# Nanobody mutations against an MmcQ/YjbR family protein

The target was an MmcQ/YjbR family DNA-binding protein from a Gemmatimonadota bacterium, possibly a single domain of it. Its binding site was mostly helical, with a few loop residues.

Target sequence: MPPSALTHDDVRRLARAFPEVHEGAHMGHADLRVRDKIFASLPDDPAVVSMKIAPVNLDVLVRSDPETFRDVWGGRWVEVRLASVTRDTLRDLLEDAWRMTAPASLVNATRSDTPSVAATSERSLSH

Starting nanobody (VHH) sequence: QVQLQESGGGLVQAGGSLRLSCTYSGQNAYYANAGWFRQAPGKERETVATILRIGSITQYADAVKGRFTISRDNAKDTVYLEMNSLKPEDTAVYYCASYEYVGGGRFERNWGQGTQVTVSS

This is the structural model for those sequences.
């Protein structure tokens, strides 16, 4: 059987690997936040997800794979088609979006490349 | 406080090959976009090749397409530039550079010290 396309639940699971990720809603659509700032949007169309991106990276992605990556939000967000993106690429996109959005202190506190799931890791040993 | 160290430069005859390495310390190279740049005597520094963290997407200057290959090994915190079919025009100091997002909408860019590549005819 062919592998299944990635879903919004896959997006949620991947994003939860980053510190302090929470799901919210804006104008009736789910979104993903860190410290209450949105870094990814889960629209009604289950085939796509959008997330923050540096404009120079967006340009590179759109030129290299326009069927998967689109600039439909004025150059600061990438729209990603879930049927054609790989899981590893999706994880990297979400991580960049999180790193752009999280405060510097939180980004700097990450000591390993296996971050805890957000929100309830309260007792995390200071480090 | 990322530190970048290039190695692998040297003297080589035209048509030869070299492999440059750029090793990161201070932070995990996995989180950085990377690139190789070069500066010939009397010229401005120019982009040679870049590799994005996302999807390991590569871009090359026209003058090196088909001859040079950028790659990365995240387990070794190292970015490579394989240079084949070298020409005297490739003679330059080669620098690696990186950037990563450090939060708050900001990024840091870091440069190595450079490694000399000299291609004799």
């Amino acid at each position: 059987m062919p592998p299944s396309a990635l879903t919004h639940d896959d997006v949620r699971r991947l994003a939860r690997a980053f510190p302090e990720v929470h799901e919210g809603a804006h104008m009736g659509h789910a979104d993903l936040r860190v410290r209450d700032k949105i870094f990814a949007s889960l629209p009604d169309d289950p085939a796509v997800v959008s997330m923050k991106i540096a404009p120079v990276n967006l340009d590179v992605l759109v030129r290299s794979d326009p069927e998967t990556f689109r600039d439909v939000w004025g150059g600061r967000w990438v729209e990603v088609r879930l049927a054609s993106v790989t899981r590893d690429t999706l994880r990297d996109l979400l991580e960049d979006a999180w790193r752009m959005t999280a405060p510097a202190s939180l980004v700097n506190a990450t000591r390993s490349d296996t971050p805890s799931v957000a929100a309830t890791s309260e007792r995390s040993l200071s480090h | 406080q990322v530190q970048l160290q290039e190695s692998g430069g040297g003297l080589v005859q035209a048509g030869g090959s070299l492999r440059l390495s750029c090793t990161y310390s201070g932070q995990n190279a996995y989180y950085a976009n990377a690139g190789w740049f070069r500066q010939a005597p009397g010229k401005e520094r120019e982009t040679v090749a870049t590799i994005l963290r996302i999807g390991s997407i590569t871009q090359y200057a026209d003058a090196v397409k088909g001859r040079f290959t950028i790659s990365r090994d995240n387990a070794k915190d190292t970015v490579y530039l394989e240079m084949n079919s070298l020409k005297p025009e490739d003679t330059a100091v080669y620098y690696c550079a990186s950037y990563e997002y450090v939060g708050g909408g900001r990024f840091e860019r870091n440069w190595g010290q450079g490694t000399q590549v000299t291609v004799s005819s």

Numbering is sequential along each chain and follows no antibody scheme. The target's site included a hydrophobic patch (V60, L61, L93), an acidic cluster (D92, E95, D96) and accessible backbone from R99 to A102. The binder's CDR2 met the first two, and CDR3 the third. All structures and binding changes here were computed, not measured.

Each variant was made from the best design so far, called the working design.

## I57N

When introduced into this binder, I57N was predicted to impair binding. In CDR2, I57 had rested against target V60, L61 and S64, whereas the variant could not be placed reliably on the target. A polar amide probably suited this largely greasy surface poorly. I57 stayed.

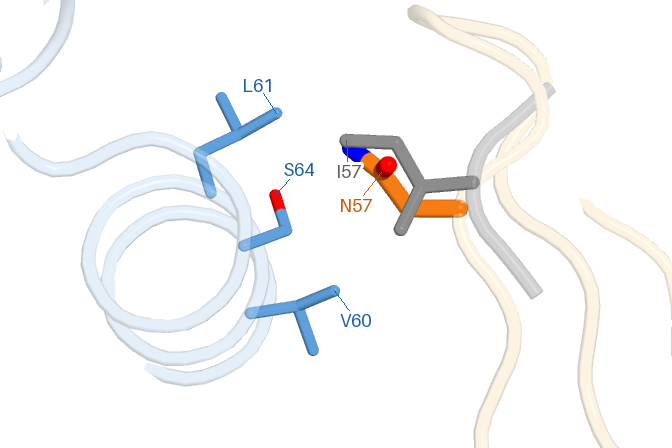
I57N beside target V60, L61 and S64, with the old side chain gray, the new one orange and target residues blue. The close-ups each come from a single predicted structure, whose polar contacts are dashed; a bond that most other predictions lack is treated as absent in the text.

## Y31S

Versus the working design, the Y31S variant was predicted to be the weaker binder. Neither residue at this CDR1 position held a consistent target contact. The binder shifted and its Y30 met target E95, but the contacts did not explain the loss. The mutation was dropped.

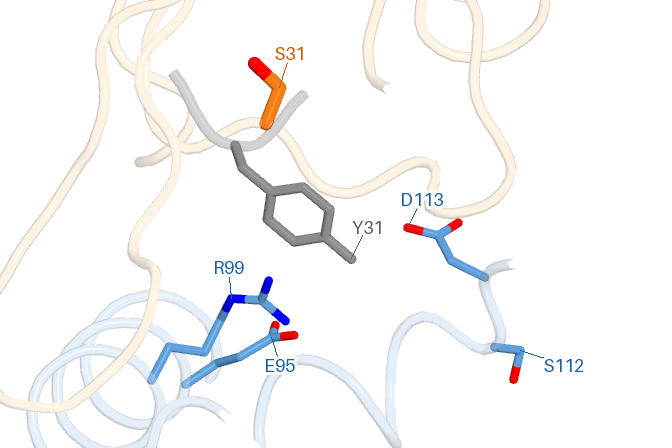
Y31S with target E95, R99, S112 and D113.

## G104A

Bottom line on G104A: predicted binding was essentially unaffected. This CDR3 residue kept its backbone hydrogen bond to the backbone of target A102 despite a shift in pose, suggesting that a methyl group fitted but added nothing. G104 was retained.

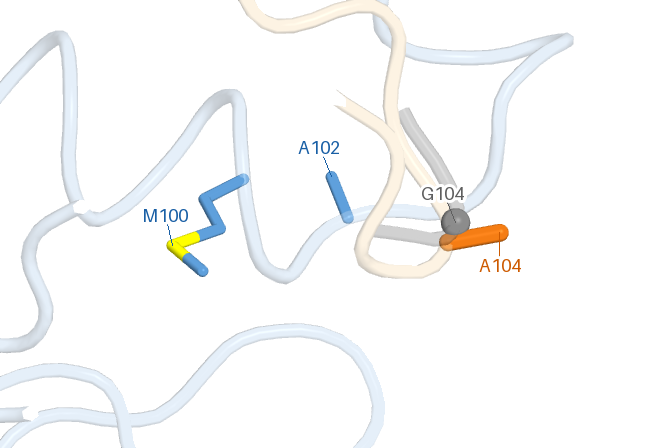
G104A with target M100 and A102.

## Y31F+L52R+G105S

In the presence of Y31F+L52R+G105S, modelled binding appeared greatly diminished. Binder L52 had touched target N57 and V60, G105 had bonded backbone to backbone with target M100, and Y31 had lacked a stable partner. The variant had no dependable pose. A charge beside target V60 or a less flexible CDR3 could have been responsible, but the effects could not be separated. None of the three was kept.

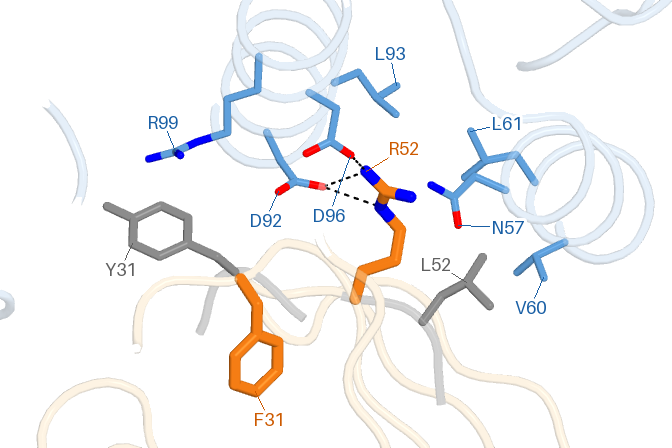
L52R and Y31F with target N57, V60, L61, D92, L93, D96 and R99.

## R53H

The computed outcome of R53H for engagement of the target was a loss. In CDR2, R53 had formed salt bridges with target D92, E95 and D96 and a hydrogen bond to the D92 backbone. Histidine, shorter and mostly neutral, only leaned on D92. As the pose moved, binder F107 reached target A54 and binder I57 left target V60. Lost charge pairing was the likely cost, and R53 stayed.

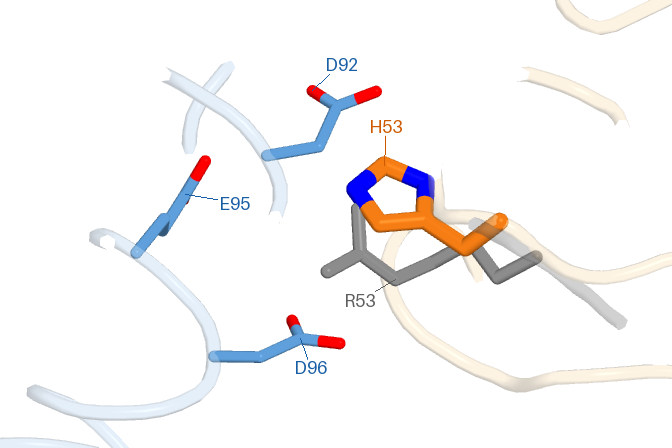
R53H with target D92, E95 and D96.

## L52V

Introducing L52V had little predicted effect on binding. The smaller CDR2 side chain kept target V60 but lost target N57. In the altered pose, binder N28 met target R111 and binder Y30 met target E95, perhaps compensating. The working design kept leucine.

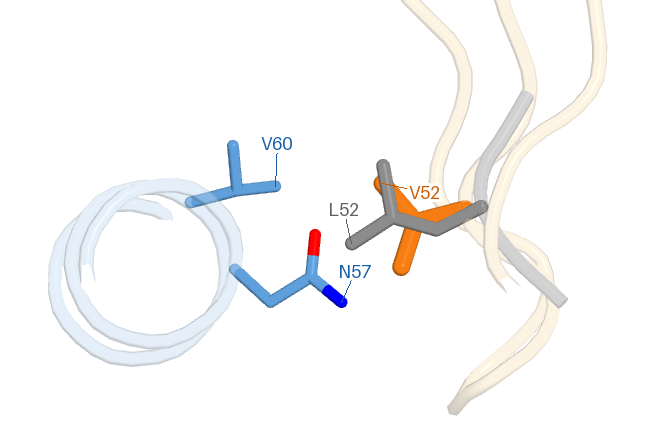
L52V with target N57 and V60.

## Y30D

Compared with the working design, Y30D was expected to bind more weakly. In CDR1, Y30 had only grazed target E95, and aspartate found no lasting contact. The pose changed, separating binder I57 from target V60. Repulsion from the acidic cluster was a plausible cause. The mutation was discarded.

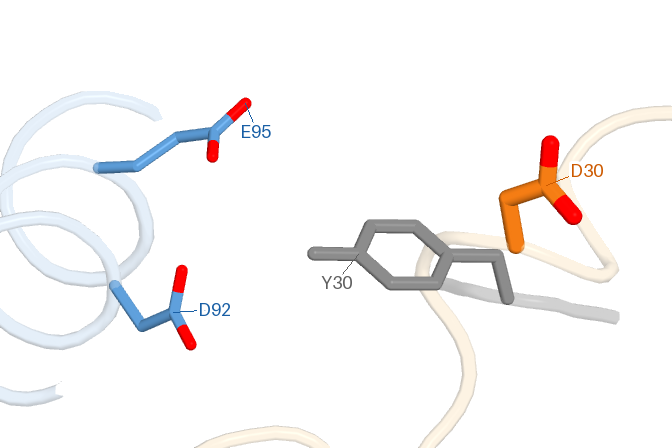
Y30D with target D92 and E95.

## L52N

Bottom line on L52N: much poorer predicted binding. Leucine's packing against target N57 and V60 gave way to a complex too uncertain to interpret. Since valine had been tolerated, this position seemed to depend more on hydrophobic character than on exact size. L52 remained.

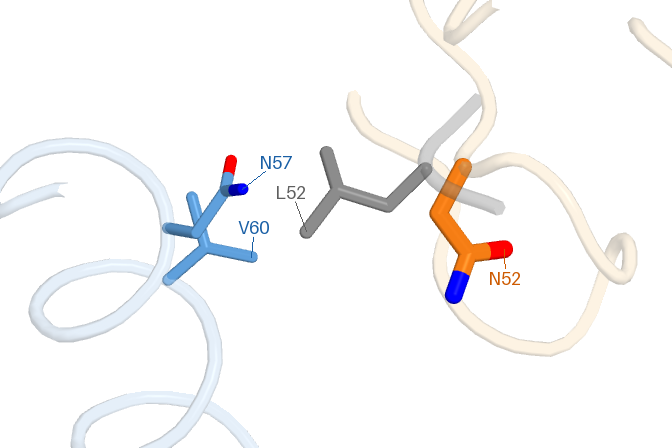
L52N, with the variant laid onto the earlier design's pose, beside target N57 and V60.

## I54Y

With I54Y present, modelled binding appeared enhanced. In CDR2, I54 had lain against target D92 and L93. Tyrosine kept both, extended to L61 and D96, and hydrogen-bonded to D96, although the accompanying shift took binder I57 off target V60. A ring tipped with a hydroxyl probably suited this border between hydrophobic and acidic surfaces. The variant became the working design.

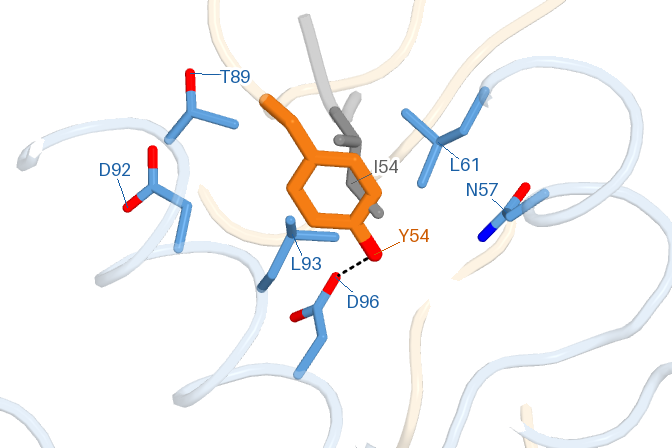
I54Y with target N57, L61, T89, D92, L93 and D96.

## Y99W

The predicted outcome of Y99W for target engagement was an improvement. In CDR3, Y99 had made no persistent contact, whereas tryptophan hydrogen-bonded to target N57 and touched target L125. Binder Y54 also gained a hydrogen bond to target N57, and binder F107 settled against target A54 and V56. The larger indole may have both spanned a gap and steadied nearby side chains. Y99W was carried forward alongside I54Y.

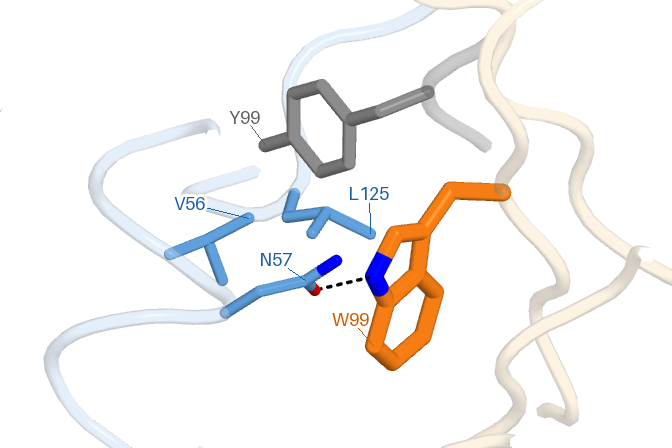
Y99W with target V56, N57 and L125.

## N28W+W99Y+E100Y

When introduced together, N28W+W99Y+E100Y were predicted to impair binding. In CDR1, N28W removed a hydrogen bond to target T114. In CDR3, W99Y left only glancing contact with target V56 and N57, while E100Y removed salt bridges to target R99 and R111. The pose shifted, and binder Y30 lost a hydrogen bond to target E95. Undoing the favorable Y99W probably contributed, but the other two mutations were never tested alone. The working design was unchanged.

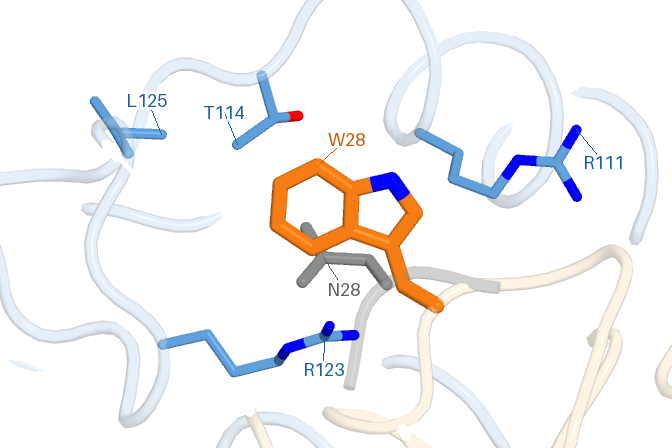
N28W with target R111, T114, R123 and L125.

## S56G+Y101E+R109I

Versus the working design, S56G+Y101E+R109I was predicted to be the stronger binder. Position 56 in CDR2 had no regular contact before or after. In CDR3, E101 gave up tyrosine's contacts with target A54 and D96 but kept the packing against target R99 and M100 and the backbone hydrogen bond to R99. R109I, also in CDR3, removed a contact with target L125.

In the new pose, the binder's T58 backbone bonded to target S64. Binder Y30 traded hydrogen bonds with target D92 and E95 for packing against target R99, which binder Y31 left. Glutamate may have suited the positive charge of R99, but the contacts did not clearly explain the gain, and no single mutation could be credited. All three were carried forward.

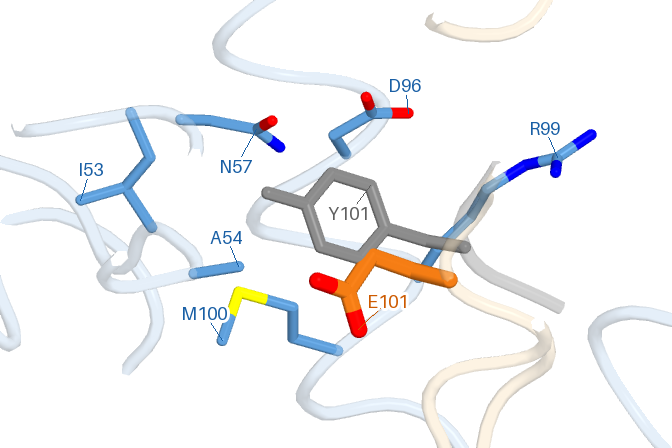
Y101E with target I53, A54, N57, D96, R99 and M100.

## Y30Q

Bottom line on Y30Q: computed binding was about the same. Glutamine lost tyrosine's contact with target R99, and the pose shifted. Binder Y31 picked up target E95 and R99, and binder F37 met target L125. Backbone hydrogen bonds from binder G55 and T58 to target T89 and S64, respectively, disappeared. This tolerance hinted that charge had been the problem with Y30D, though that was tested in an earlier design. Y30 stayed.

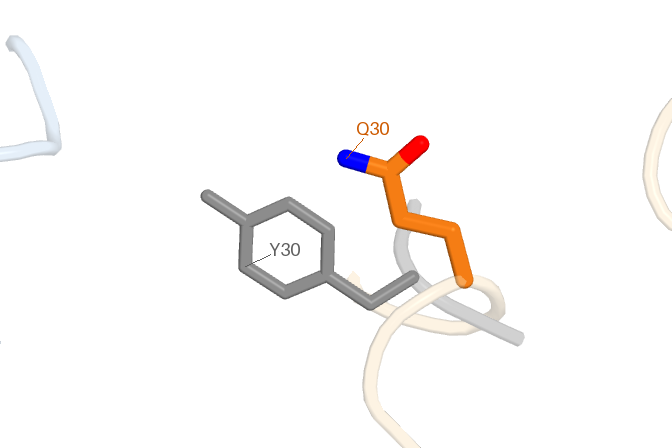
Y30Q, with the old binder laid onto the new pose and no target residue close enough to draw.

## R53K

In the presence of R53K, modelled binding appeared diminished. Lysine kept the salt bridge to target D96 but lost those to D92 and E95, along with the hydrogen bond to the D92 backbone. Taken with R53H, this suggested that the cluster needed arginine's broad guanidinium group, which can engage several partners at once. R53 was retained.

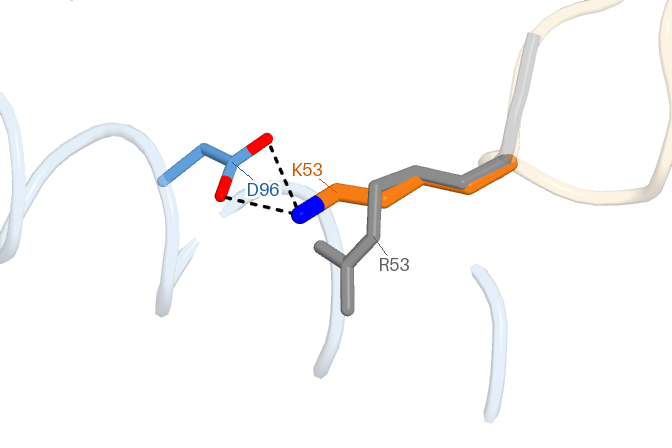
R53K, with the old binder laid onto the new pose, beside target D96.

## Q59L

The predicted outcome of Q59L for engagement was no appreciable change. This CDR2 position stayed against target V60 and exchanged a hydrogen bond to target S64 for packing with R63. Binder Y30 lost target R99, and binder T58 lost its bond to S64. Added nonpolar contact may have balanced these losses. Q59L was not adopted.

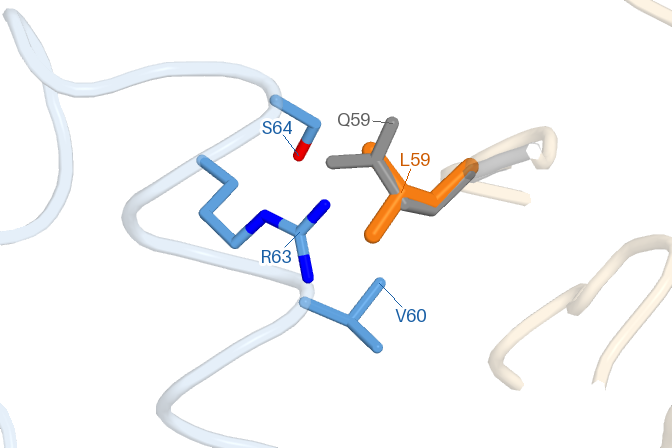
Q59L with target V60, R63 and S64.

## The final design

The best design carried I54Y+S56G+Y99W+Y101E+R109I. It was predicted to bind far better than the starting nanobody, with a confidently modelled interface.

Final sequence: QVQLQESGGGLVQAGGSLRLSCTYSGQNAYYANAGWFRQAPGKERETVATILRYGGITQYADAVKGRFTISRDNAKDTVYLEMNSLKPEDTAVYYCASWEEVGGGRFEINWGQGTQVTVSS

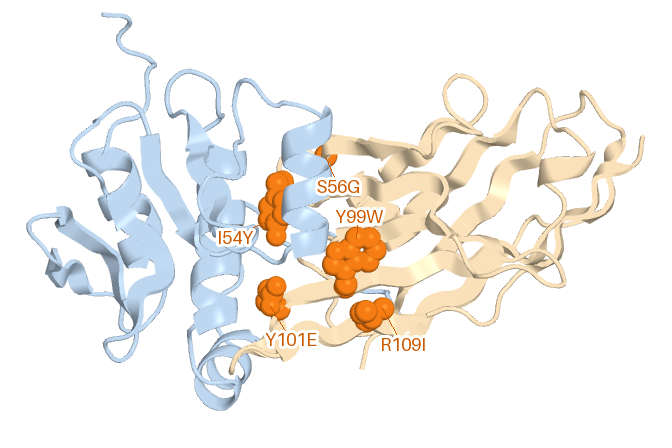
The whole final complex, with the target pale blue, the binder pale orange and side chains that differ from the start as orange spheres.

## What this target wanted from a binder

In CDR2, the predictions favored hydrophobic residues at 52 and 57 against the target's V60 and L61 patch, arginine at 53 for the acidic cluster, and tyrosine at 54 to span both surfaces. Position 59 accepted glutamine or leucine.

In CDR3, they favored tryptophan at 99, reaching target N57. The best model also paired binder E100 with target R99 and R111, and the backbone of binder G103 to G105 with that of target R99, M100 and A102. Alanine was tolerated at 104. G56, E101 and I109 in the binder were supported only as a set.

The predictions argued against asparagine at binder position 52 or 57, histidine or lysine at 53, aspartate at 30 and, for reasons the contacts left unclear, serine at 31.